Researcher: The target is the endoribonuclease YbeY from Alphaproteobacteria: MILGELDITRGDEAWLACDELITAAVKAALETCDQDTNGRACELSILLSDNDQVQELNREYREKDKPTNVLSFPALECEAPGELVLEPGPLHLGDIILAHGVVEVEAREQKITMEDHLTHLILHGVLHLLGYDHIEDEEAEVMESLEIALLKDFGIANPYASEAE

The starting binder is a nanobody, numbered sequentially along its chain: QVQLQESGGGLVQAGGSLRLSCAASGTTLRISSGGWYRQAPGKERELVAGIGLLGRTRYADSVKGRFTISRDNAKNTVYLQMNSLKPEDTAVYYCAVTVGKGGGPYGEERYWGQGTQVTVSS

Predicted starting complex, target first:
């Protein structure tokens, strides 16, 4: 799949310059999902936000009144993997929103860089927009295997190694 | 059960305007994505306009510059303002929305309206 327009907006000034990192992660995830889009470019939006905004979205859309690291919302026109709305123009995937404070705390607690953690969360969010799911064990294994392979290309260690125990 | 209440269709002369509304009820969750599709007799259903969680809009080329999609989160409603209407815009218009969950499977969260007729006379 080919990246078209990627819209990155900052809702929190705490985010350091990361647009190139995010773009590279998005491209890598899309290239792994080699579906025939009939030459359509993929578009998505990313909001680099704070804990309060993510908590509000999590409450309003998931009935969970707490912040989380990343939320992803697939677009209407994006069916499950292999089901495309056949129309001209860009293929809109949806939206990804990140909470700076949660991501920062998680990176510190896991003793990894903010950049490596952000890369993983972007890959994770894009795979969710493409219809991958982490709910059932078999689906989780497929999604995690893709993430591990993609992260390896970025020189990032398997984030699920401690869970294999 | 989520229910969609569509309104604003009808008969209008070419060059006129209509405003379609699509309100979600039967849920405490907000519309995350909204859109309007249309289907003319003998044609396939096509996307007219879409609006995402973050407010980004998209339009079919045939309506760009004439139609505007918007949302009112307080009313859990998506709107389609249709200006400079043409006979070619005659179709049944369907609202489609996703409600609530981020990151879930697509089709099981999506809801469709029953459709509203828009007829543009010359």
């Amino acid at each position: 799949m080919i990246l078209g327009e990627l819209d990155i907006t900052r809702g929190d000034e705490a985010w350091l310059a990361c647009d190139e990192l995010i773009t590279a992660a998005v491209k890598a995830a899309l290239e792994t999902c080699d579906q025939d889009t009939n030459g359509r470019a993929c578009e998505l939006s990313i909001l680099l936000s704070d804990n309060d905004q993510v908590q509000e979205l999590n409450r309003e859309y998931r009935e969970k009144d707490k912040p989380t690291n990343v939320l992803s919302f697939p677009a209407l026109e994006c069916e499950a993997p292999g089901e495309l709305v056949l129309e001209p123009g860009p293929l809109h995937l949806g939206d990804i929103i990140l909470a700076h404070g949660v991501v920062e705390v998680e990176a510190r607690e896991q003793k990894i860089t903010m950049e490596d953690h952000l890369t993983h969360l972007i890959l994770h969010g894009v795979l969710h927009l493409l219809g991958y799911d982490h709910i059932e064990d078999e689906e989780a294994e497929v999604m995690e295997s893709l993430e591990i392979a993609l992260l390896k290309d970025f020189g990032i260690a398997n984030p699920y190694a401690s869970e294999a125990e | 059960q989520v229910q969609l209440q569509e309104s604003g269709g009808g008969l209008v002369q070419a060059g006129g305007s209509l405003r379609l509304s699509c309100a979600a009820s039967g849920t405490t969750l907000r519309i995350s994505s909204g859109g309007w599709y249309r289907q003319a007799p003998g044609k396939e259903r096509e996307l007219v306009a879409g609006i995402g969680l973050l407010g980004r809009t998209r339009y079919a080329d045939s309506v760009k510059g004439r139609f505007t999609i918007s949302r009112d989160n307080a009313k859990n409603t998506v709107y389609l303002q249709m200006n400079s209407l043409k006979p070619e815009d005659t179709a049944v218009y369907y609202c489609a929305v996703t409600v609530g969950k981020g990151g879930g499977p697509y089709g099981e969260e999506r809801y469709w309206g029953q459709g509203t007729q828009v007829t543009v006379s010359s």

How does it sit?

Modeller: Its CDR1 lies against the target's E60, Y61 and E63. In CDR2, L53 and L54 cover a largely hydrophobic patch including target L47, F73 and I97, while R58 pairs with target E77. CDR3 reaches target L76 and E79. All structures and outcomes here come from a prediction model, not measurement, and real binding may differ. Each mutant is compared with the template, the best design so far.

Researcher: What does I31H+G100F do?

Modeller: It comes out far behind in the prediction. The binder's I31 has a backbone hydrogen bond to target Y61, and G100 grazes Y61 and F73. Two rings may crowd this spot, but the mutant cannot be placed reliably, so that is a guess.

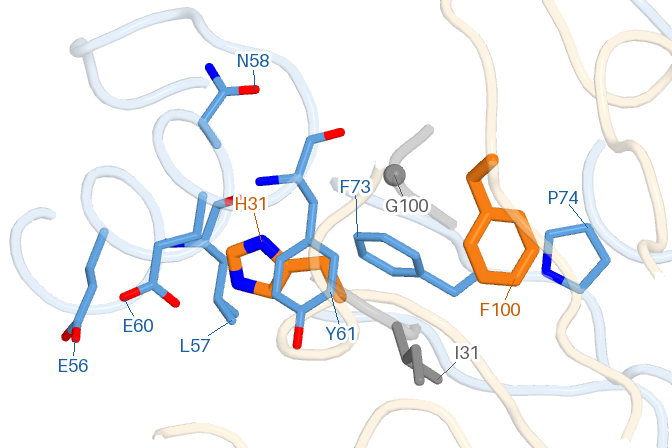
I31H+G100F laid onto the template's pose near target Y61 and F73, with old side chains gray, new ones orange and target residues blue. Here and below, any dashes link polar atoms that lie close in one sampled model; some don't hold up in repeat predictions, and the text doesn't count them.

Researcher: And G52F?

Modeller: Computed binding holds level. The glycine only brushes target D95, whereas the ring rests against target A75 and H92. The binder's R58 trades its salt bridge with target E77 for ones with E5 and E43. There seems to be room here, though filling it with a ring brings no net gain.

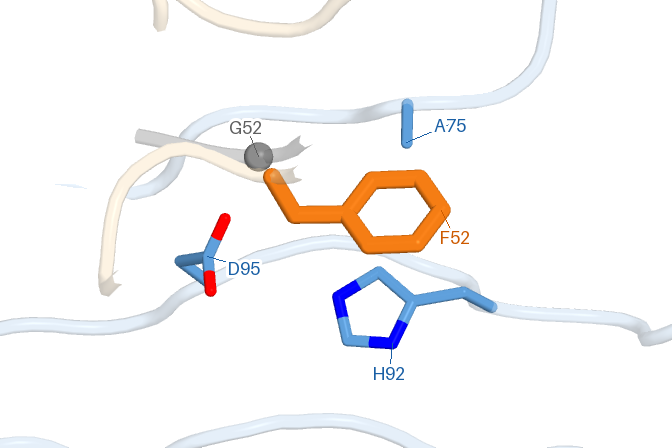
G52F beside target A75, H92 and D95.

Researcher: What about L54G+Y106D?

Modeller: Predicted binding is much weaker, with no trustworthy pose. The binder's L54 covers target S45, L47, D95 and I97, and Y106 touches target E79, A80 and G131. Glycine removes a hydrophobic side chain and aspartate adds negative charge near an acidic surface; either could be responsible.

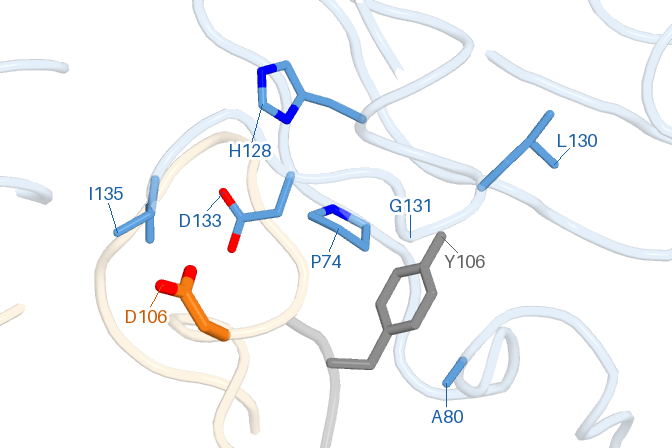
Y106D laid onto the template's pose near target A80, G131 and D133.

Researcher: How does L53F+G100R fare?

Modeller: It roughly ties in the prediction. F53 keeps the leucine's contacts and adds target L57, while R100 meets target R62 and F73 and hydrogen-bonds to the S72 backbone. The binder's S32 and K101 lose their contacts with target Y61, perhaps offsetting this.

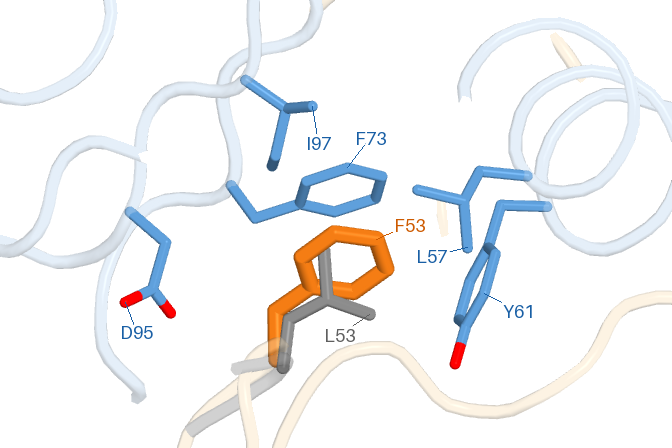
L53F among target L57, Y61, F73, D95 and I97.

Researcher: And R56F+A96S?

Modeller: Computed binding goes down, and the pose becomes uncertain. In the template, R56 skims target D7 and S45, and A96 sits against target L76. A greasy ring beside polar residues and a hydroxyl beside leucine are both plausible mismatches, but this mutant cannot separate them.

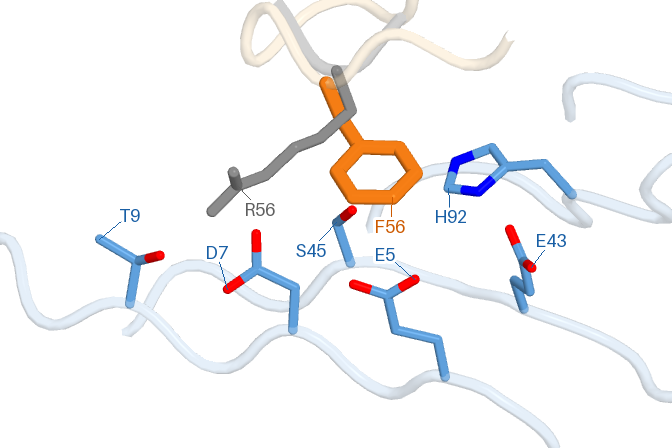
R56F near target E5, D7 and S45.

Researcher: What happens with L29K?

Modeller: It comes out ahead in the prediction and becomes the template. Leucine touches target Y61 and E63; lysine keeps only E63. The binder's R56 gains a hydrogen bond to target S45, but several other contacts go. Positive charge may suit the nearby glutamates, though the contacts alone do not explain the gain.

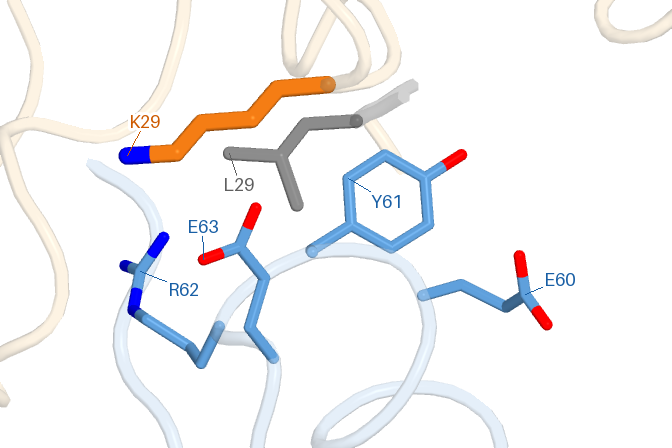
L29K near target E60, Y61 and E63.

Researcher: What does T98L+G100P do on that template?

Modeller: Predicted binding is stronger, and both changes carry forward. Threonine meets only target L76, while leucine spans P74, L76 and E79. Where glycine grazes target R62, proline nestles against Y61, R62 and F73. Both add nonpolar contact and proline may steady the loop, so the credit cannot be assigned to one.

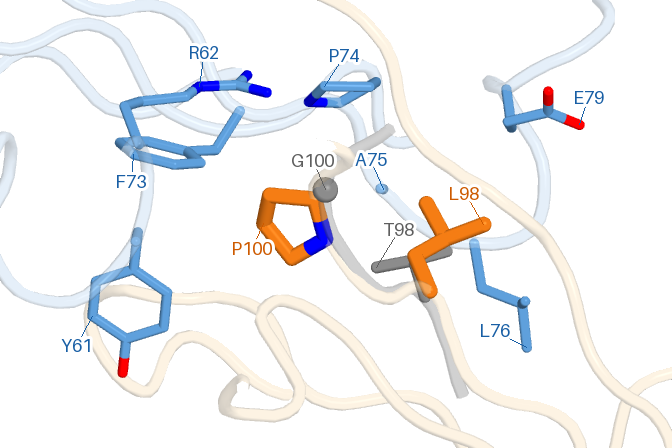
T98L+G100P against target Y61, R62, F73, P74, L76 and E79.

Researcher: How about G34V+G103Y?

Modeller: Computed binding drops sharply. Valine, like the glycine before it, hardly reaches target L76. Y103 loses the glycine's backbone hydrogen bond with target R62 and merely skims R62 and E63. The binder's L54 also loses its backbone bond to target D95. One or both glycines may allow a backbone shape that larger residues disturb.

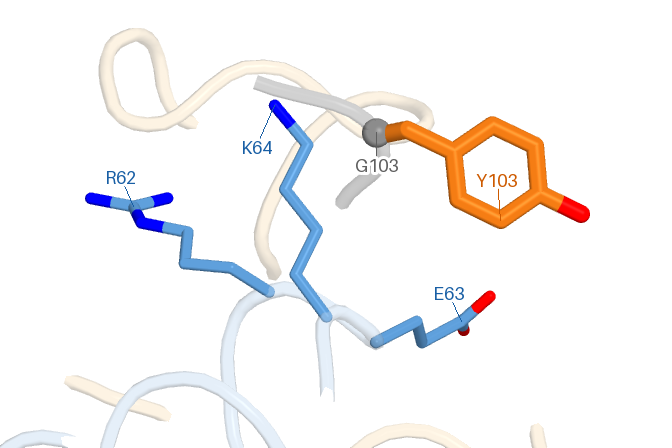
G103Y beside target R62, E63 and K64.

Researcher: And G52R+L53F?

Modeller: This pair comes out ahead in the prediction and joins the template. In place of a glycine that scarcely touches anything, R52 forms a salt bridge with target D95, hydrogen-bonds to S45, H92 and the E43 backbone, and lies along L44, A75 and G94. F53 extends the leucine's contact with target Y61 and F73 to L57, D95 and I97. Arginine plausibly satisfies polar groups that phenylalanine at 52 cannot, but its share is not isolated.

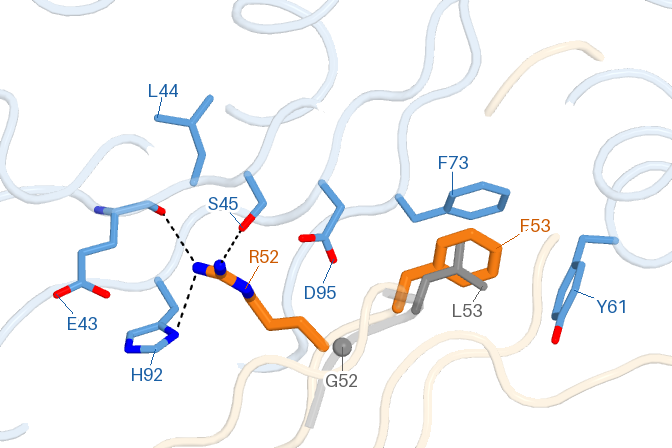
G52R+L53F near target E43, S45, Y61, F73, H92 and D95.

Researcher: What does G104Y bring?

Modeller: No real change in computed binding. Glycine grazes target R62 and K64; tyrosine adds a backbone hydrogen bond to R62 and touches target I135, while the binder's L98 loses target E79. The ring seems tolerated, but the template stays.

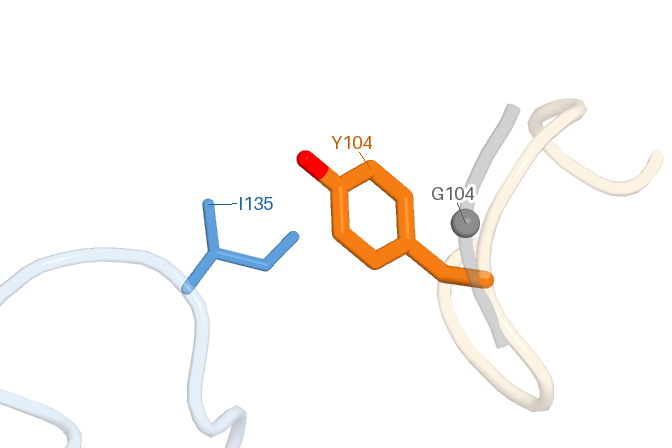
G104Y beside target I135.

Researcher: And R56A?

Modeller: The prediction puts it about even with the template. Arginine here forms salt bridges with target E5 and D7, and alanine makes no lasting contact. Those bridges seem to add little, perhaps because water competes for the charges.

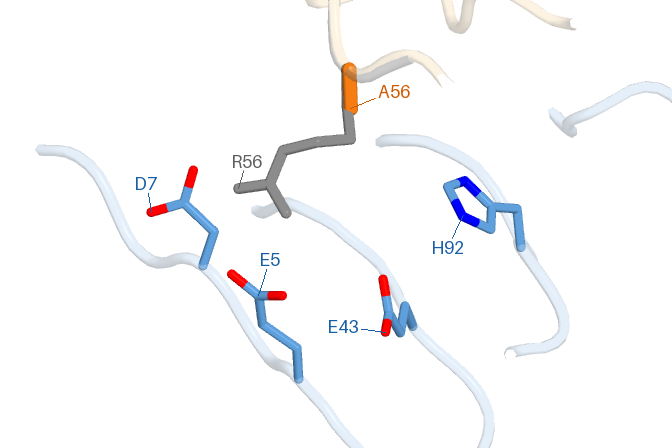
R56A near target E5, D7, E43 and H92.

Researcher: What about S32A+A96I?

Modeller: Predicted binding is much the same. Binder position 32 switches from target F73 to Y61, and isoleucine meets target L76 just as alanine does. The extra bulk finds no new partner, which may be why nothing is gained.

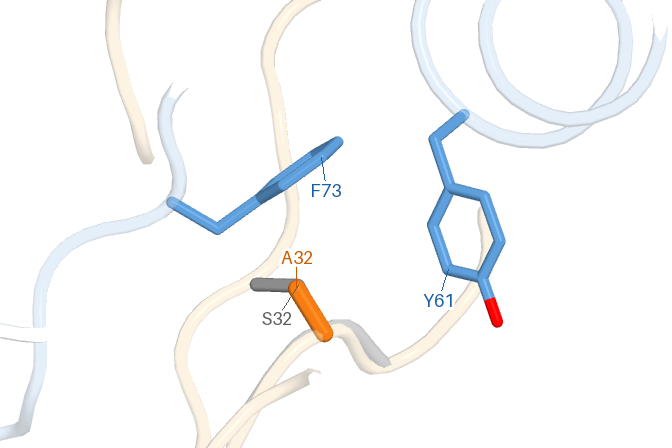
S32A beside target Y61 and F73.

Researcher: How does R58Y+P100R do?

Modeller: It falls far behind in the prediction. Y58 still touches target P90 and H92 but gives up the salt bridge to E77. R100 keeps target Y61 but loses proline's contact with R62 and F73. The binder shifts, and its R52 lets go of target E43 and L44. Arginine at 100 is tolerated in L53F+G100R, but here it replaces a well-seated proline; either change could drive the loss.

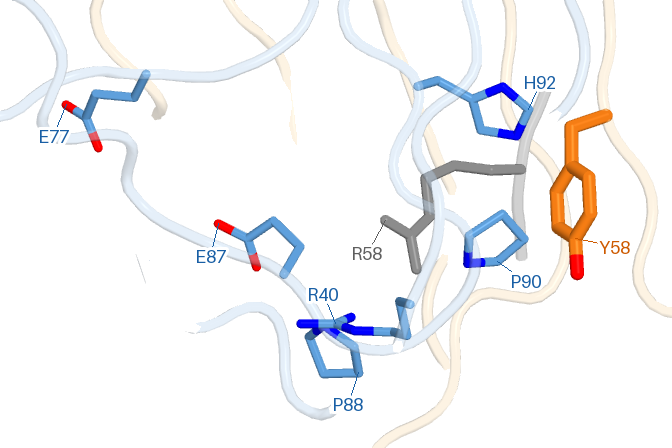
R58Y near target R40, E77, P90 and H92.

Researcher: And R30K+P105V?

Modeller: Computed binding hardly moves. Lysine leans on target Y61 as arginine does, and valine, like proline, only brushes target R62. Backbone hydrogen bonds between CDR3 and the target rearrange without evident benefit.

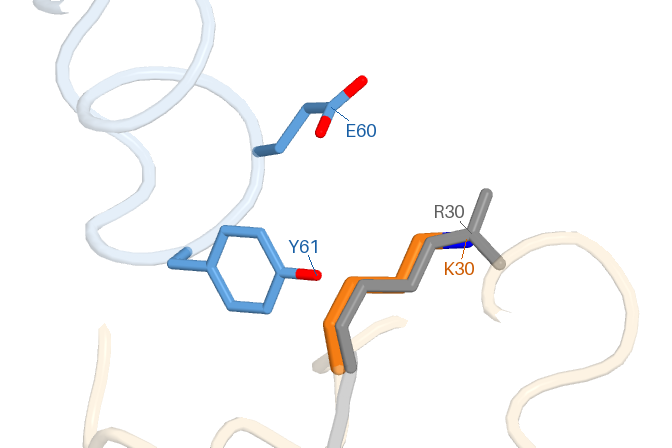
R30K beside target E60 and Y61.

Researcher: What does F53I do?

Modeller: Predicted binding is weaker. Isoleucine keeps target Y61, F73 and D95 but loses L57, I97 and the backbone hydrogen bond to D95. The neighboring R52 also slips from target E43 and L44. As a single change, it suggests that the ring fills this patch better than a shorter, beta-branched side chain.

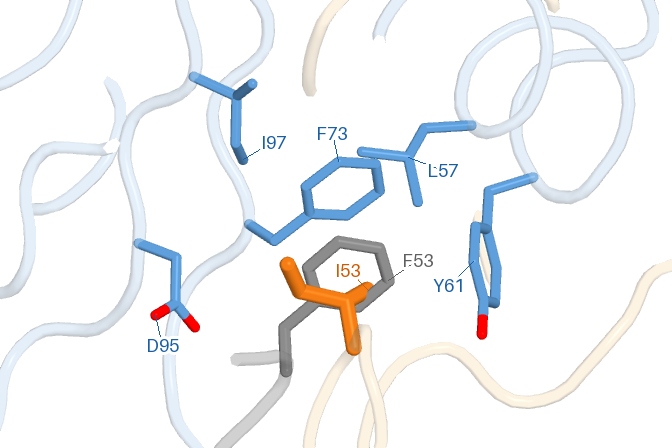
F53I among target L57, Y61, F73, D95 and I97.

Researcher: And R58H+Y106F?

Modeller: The prediction shows no clear difference. Histidine replaces the salt bridge to target E77 with a hydrogen bond and stays against target H92. F106 loses the hydroxyl's bond to target D133, but keeps H128 and adds S72, H124 and a backbone bond to R62. Neither arginine's charge nor tyrosine's hydroxyl appears essential.

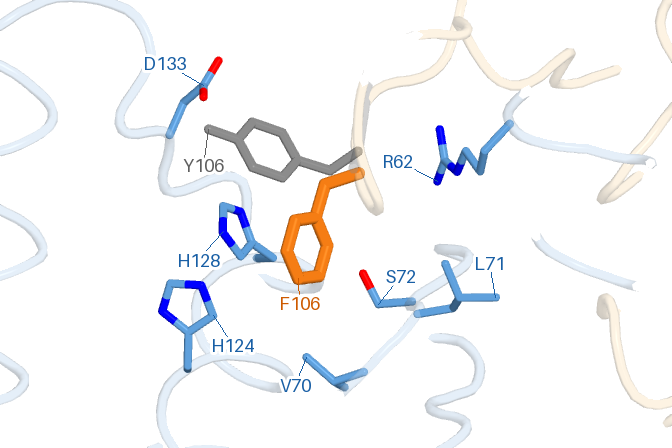
Y106F near target R62, S72, H124, H128 and D133.

Researcher: Which design is best overall?

Modeller: The one carrying L29K+G52R+L53F+T98L+G100P: QVQLQESGGGLVQAGGSLRLSCAASGTTKRISSGGWYRQAPGKERELVAGIRFLGRTRYADSVKGRFTISRDNAKNTVYLQMNSLKPEDTAVYYCAVLVPKGGGPYGEERYWGQGTQVTVSS

It comes out far ahead of the start in the prediction, with a confidently modelled interface.

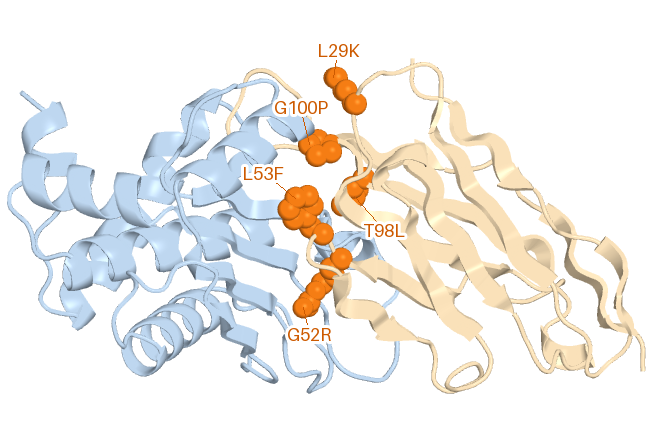
The final complex, with the target pale blue, the binder pale orange and side chains that differ from the start as orange spheres.

Researcher: So what does this target want from a binder?

Modeller: The predictions favor a hydrophobic center with well-placed polar partners around it. In CDR2, that means phenylalanine at 53 against target L57, Y61, F73 and I97, leucine at 54 against target L47, and arginine at 52 reaching target D95, S45 and H92. In CDR3, they favor leucine at 98 along target P74 and L76 together with proline at 100 against Y61, R62 and F73. Lysine beats leucine at binder position 29, for unclear reasons. Arginine or histidine at 58 can engage target E77, and either tyrosine or phenylalanine serves at 106.

The clearest thing to avoid is isoleucine at 53. Other warnings come from paired changes, so the culprit is uncertain: rings at 31 and 100, glycine at 54 with aspartate at 106, phenylalanine at 56 with serine at 96, larger residues for the glycines at 34 and 103, and tyrosine at 58 with arginine at 100. Contacts at the rim, such as the salt bridges from 56 or a ring at 104, make little predicted difference.